# Nanobody variants against a dienelactone hydrolase family protein

The target was a bacterial protein of the dienelactone hydrolase family.

Target sequence: MEITTAWTTLDVDGQPMQAFTARPVAPGSFPGVVLLQEIFGVNDHIRDVAGRIAAEGKVVIAPDLYHRVEPGVSLGYEPADIARGKKLKATVTAEGFDADLAACLAWLDSDPGTRTGPRGCIGFCFGGHLAFRAAANPAIGATASFYGAGIPDWSPGGGPPTLTLAPRIRGRILCFFGGRDPSIPPEHVEAIRQALADAGVDYEVRVFPDAGHGFFCDRRSAYDPPAAAAAWQAVLGLFAELH

Starting nanobody: QVQLVETGGGLVQPGGSLRLSCTASGFTISDYDLRWVRQAPGKGLEWLSGIIGTLGFITYADSVKGRFTISRDNAKNTLYLQMNSLQPDDTAVYFCAARLLSGKGGDEYDPVLEYWGQGTQVTVSS

The site spanned a partly hydrophobic pocket (I39, F40, I82, H213, R220) near K86 and K89, a nonpolar patch (P152, P161, L163) beside D153, and an acidic helix bearing E187, H188 and E190. All structures and outcomes were computed, not measured. Each variant was compared with the template, the best design at that point. Mutations were always in the nanobody, which is numbered sequentially.

1. Y109→N made a far poorer predicted binder. In CDR3, the tyrosine had lain against target I39, F40, I82, C125 and H213 and hydrogen-bonded to R220. Asparagine touched only target K86, and was probably too small and polar to fill the pocket.

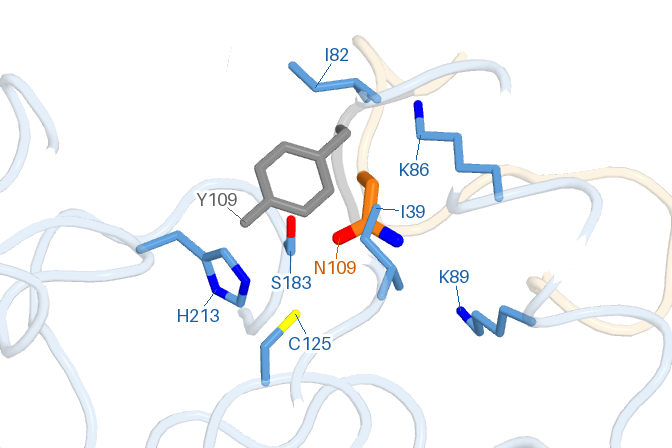
Y109→N near target I39, I82, K86 and H213, with the old side chain gray, the new one orange and target residues blue. Each close-up shows one of several predicted models, with close polar atoms joined by dashes; a bond that most other predictions lack is treated as absent in the text.

2. With D33→F + R35→T, predicted affinity fell sharply. These CDR1 residues had held the target helix, D33 by a hydrogen bond to H188 and R35 by a salt bridge to E187. The variant could not be placed reliably, and neither mutation could be blamed alone.

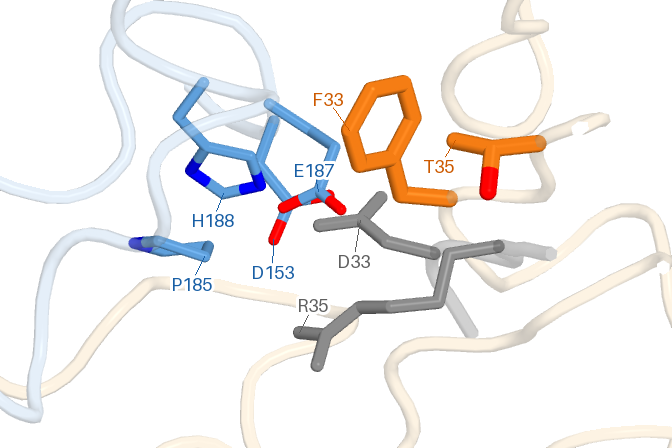
D33→F + R35→T beside target D153, E187 and H188.

3. F57→H lowered predicted affinity greatly. The CDR2 phenylalanine had covered target P152, P161 and L163. The more polar histidine plausibly suited that patch less well, although its binding geometry was uncertain.

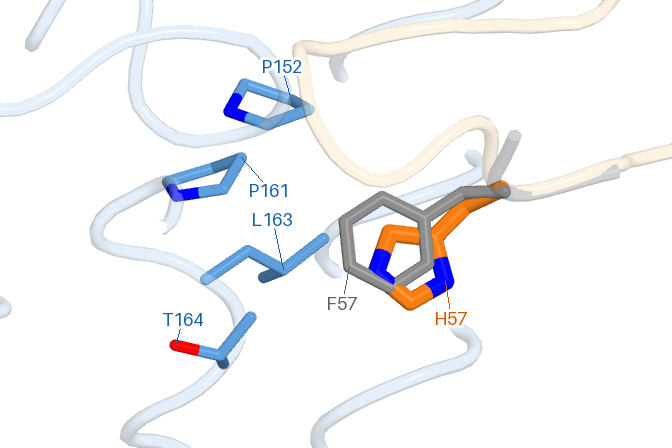
F57→H laid onto the template's pose, near target P152, P161 and L163.

4. R35→Y also gave a much poorer predicted binder. No dependable arrangement of the complex emerged. Tyrosine could not replace arginine's salt bridge to target E187, which suggested a need for positive charge here.

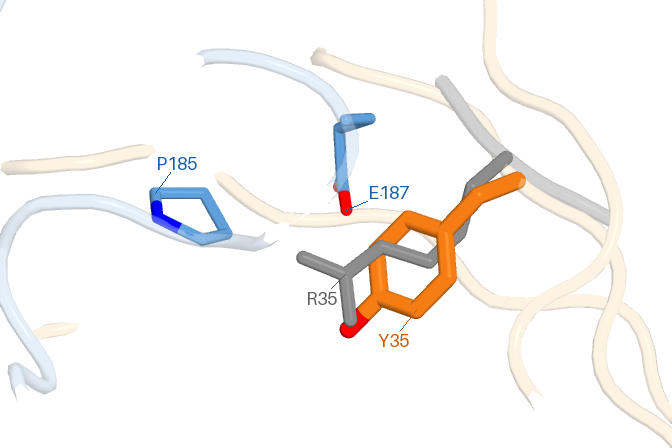
R35→Y with target P185 and E187.

5. Predicted affinity rose with I58→T + L100→P, and this variant became the template. Neither position, in CDR2 and CDR3 respectively, touched the target consistently before or after, so contacts did not explain the gain. Proline may have stiffened the loop, but its effect was not separated from threonine's.

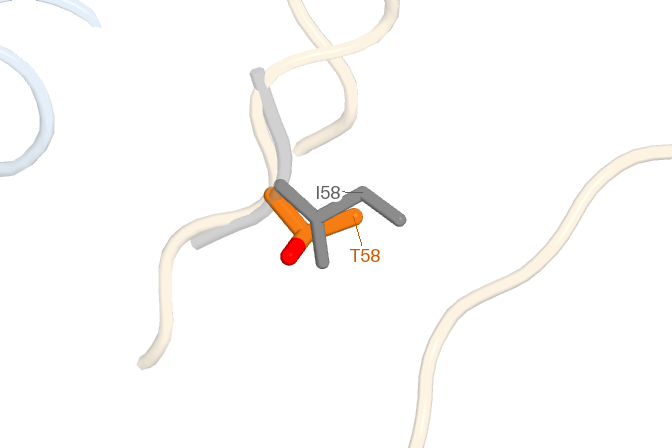
I58→T, with no target residue close enough to draw.

6. I52→L + E108→D left predicted affinity about level and was not kept. In CDR2, leucine met the same target residues as isoleucine: P152, E187 and H188. In CDR3, the shorter aspartate gave up a salt bridge to target K89 and contact with C125, A149 and H213, but made a backbone hydrogen bond to S183. The lost contacts were apparently dispensable or compensated.

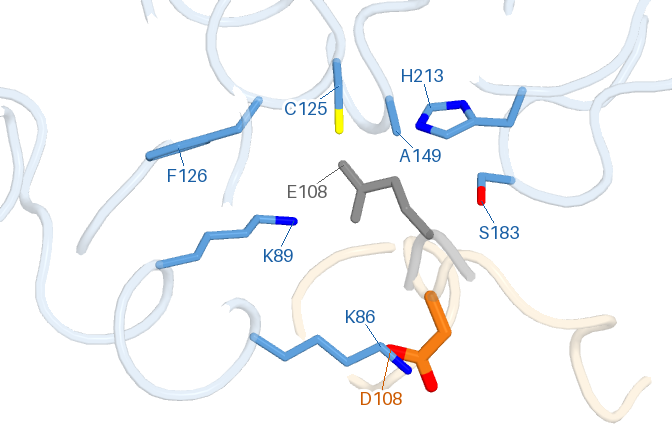
E108→D among target K89, C125, S183 and H213.

7. P111→D produced a better predicted binder and was carried forward. Neither residue at this CDR3 position had a lasting contact with the target. Added negative charge in a loop facing target lysines, or a freer backbone, might have helped, but the contacts offered no direct explanation.

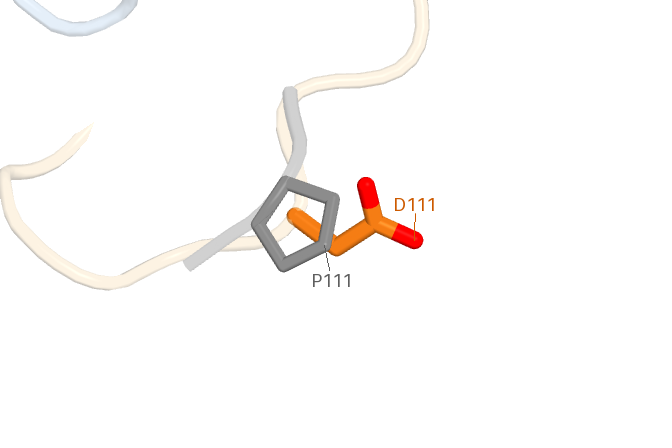
P111→D, with no target residue within drawing range.

8. After L101→W, predicted affinity dropped steeply. Both side chains rested against target D153 from CDR3, and nanobody D33 now pressed against it too. The bulky ring may have crowded this spot and brought the two acids together, though the contacts changed little for so large a loss.

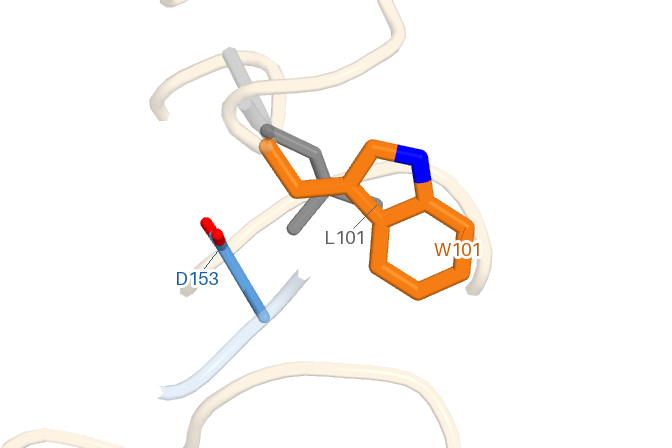
L101→W next to target D153.

9. P100→L + D111→E was a far poorer predicted binder. Neither the restored leucine nor the longer acid engaged the target steadily. Elsewhere, CDR3 gained contacts, including a D107 salt bridge to target K89, while framework W47 lost its contact with target P186 and its hydrogen bond to E187. An indirect shift in how the nanobody sat was one possible cause.

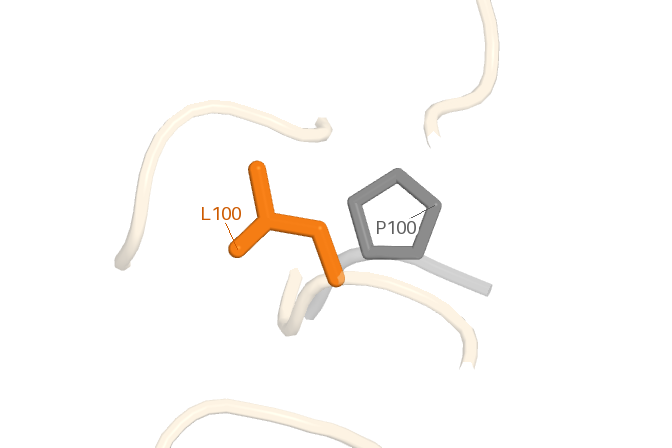
P100→L, with no target residue near enough to show.

10. D33→Y caused a large fall in predicted affinity. It removed a negative charge close to target D153, but also the carboxylate that hydrogen-bonded to H188, and the resulting pose was unreliable. As with phenylalanine in variant 2, an aromatic ring may have been too large for this polar spot.

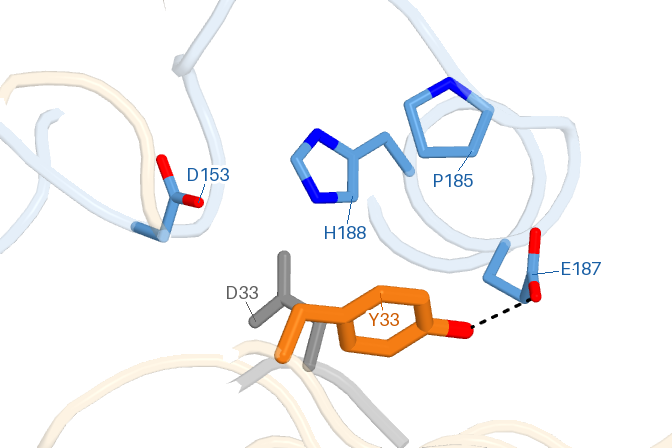
D33→Y near target D153, E187 and H188.

11. Predicted affinity fell with E108→L + Y109→Q. Leucine leaned on target K86 and could not keep glutamate's salt bridge to K89, while nanobody D110 lost its own bridge to target K86. Glutamine reached target P182 and H213 but gave up I39, F40, I82 and R220. Both the emptier pocket and the altered charge pairing could have contributed.

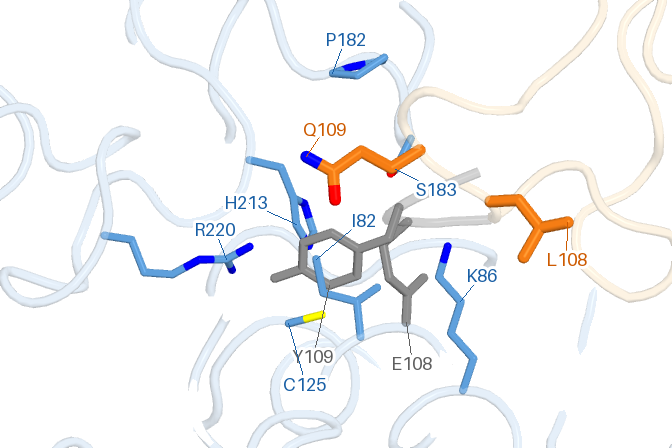
E108→L + Y109→Q among target K86, P182, H213 and R220.

12. T28→S + T59→A raised predicted affinity and became the new template. Position 28 in CDR1 had no steady target contact either way. In CDR2, alanine kept threonine's contacts with target E190 and A191, and nanobody F57 gained contact with target P152 and P161. The smaller residue perhaps let CDR2 settle closer, even though framework D62 now approached the like-charged target E190. Neither mutation was tested alone.

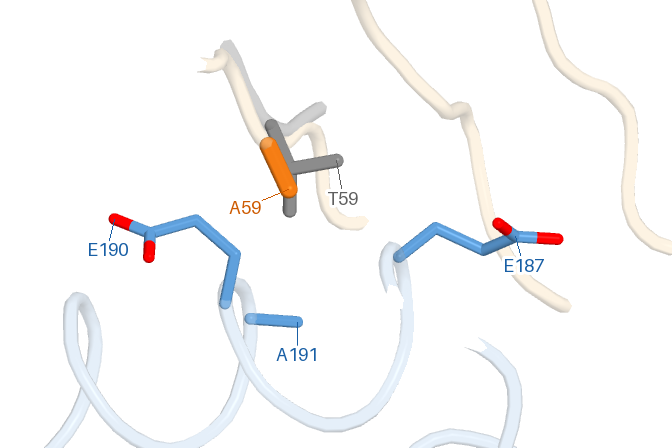
T59→A beside target E187, E190 and A191.

13. I52→L alone made no appreciable difference to predicted affinity, so the template stayed. Leucine again met target P152, E187 and H188, while nanobody F57 traded target P152 for T164. The two equally sized aliphatic side chains seemed interchangeable here.

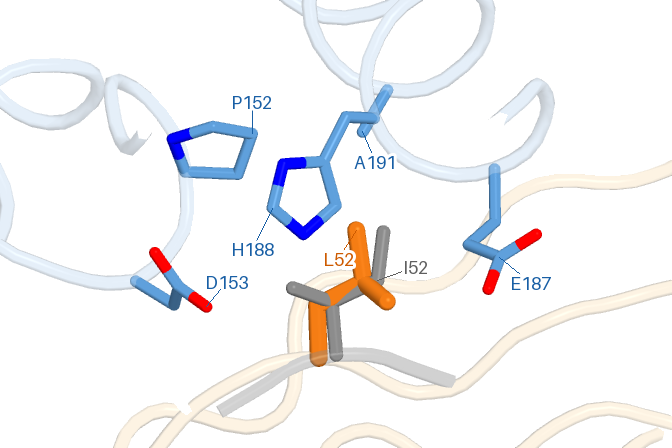
I52→L with target P152, E187 and H188.

14. F57→K + Y109→T yielded a much poorer predicted binder. Lysine touched target L163 and A191 but left P152 and P161, and threonine only grazed H213 in the pocket. The loss fitted variants 1 and 3, where replacing either aromatic residue alone had been costly.

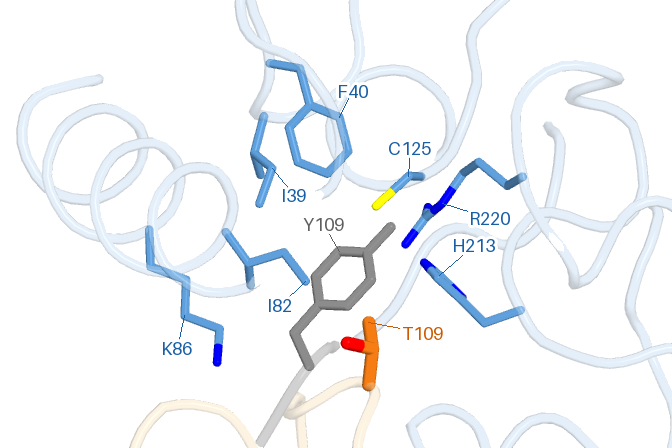
Y109→T amid target I39, F40, I82, H213 and R220.

15. G53→Y sent predicted affinity far down. The CDR2 glycine had just brushed target D153, whereas tyrosine found no stable partner. Nanobody L55 moved onto target P152 and L163, F57 came off target P152 and P161, and A59 lost target A191. Making room for the ring probably rearranged the loop.

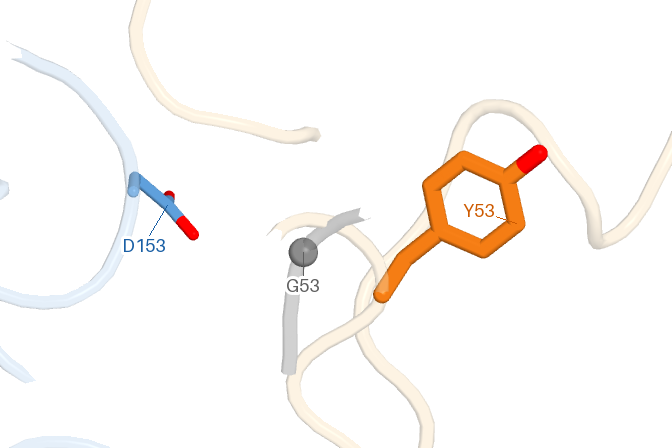
G53→Y near target D153.

16. R99→T + L101→Y was a poorer predicted binder. In CDR3, arginine had hydrogen-bonded to the backbone of target P182 and lain against P185; the shorter threonine did neither. Tyrosine kept leucine's contact with target D153, which nanobody D33 and I52 now also touched. Lost reach, aromatic crowding or both may have been responsible.

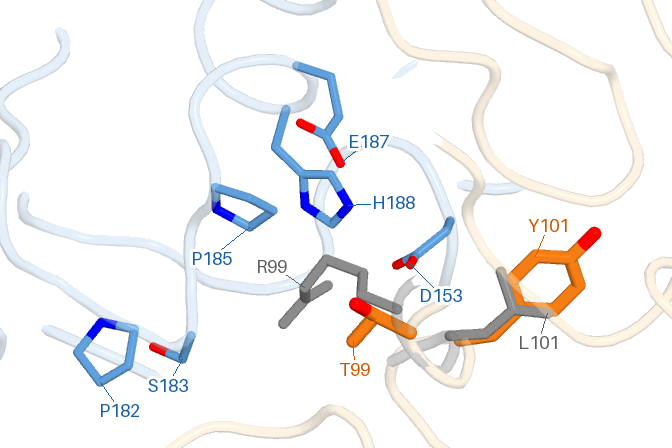
R99→T + L101→Y near target D153, P182 and P185.

The best design was variant 12, a far better predicted binder than the start, with a confidently modelled interface. It carried T28→S + I58→T + T59→A + L100→P + P111→D.

Final nanobody: QVQLVETGGGLVQPGGSLRLSCTASGFSISDYDLRWVRQAPGKGLEWLSGIIGTLGFTAYADSVKGRFTISRDNAKNTLYLQMNSLQPDDTAVYFCAARPLSGKGGDEYDDVLEYWGQGTQVTVSS

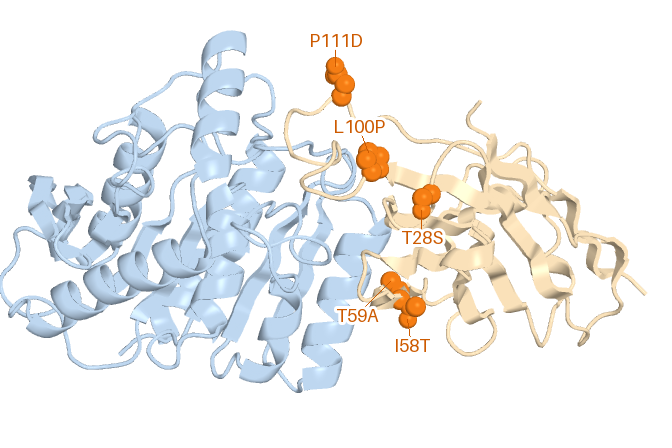
The final complex, with the target pale blue, the nanobody pale orange and side chains that differ from the start as orange spheres.

Overall, the predictions favored a binder with two aromatic anchors, Y109 in the pocket and F57 on the nonpolar patch. They also favored matched polar partners for the helix: positive R35 for target E187, and small, acidic D33 for target H188. Nanobody W47, R99, S102 and D110 added contacts but were never mutated singly. Position 52 accepted either isoleucine or leucine, and 108 tolerated a shorter acid.

The predicted gains left the anchors intact and came with changes around them: aspartate at 111 and, within paired mutations, proline at 100 and a small residue at 59. The predictions disfavored aromatic bulk at binder positions 33, 35, 53 and 101, and polar or charged replacements for either anchor.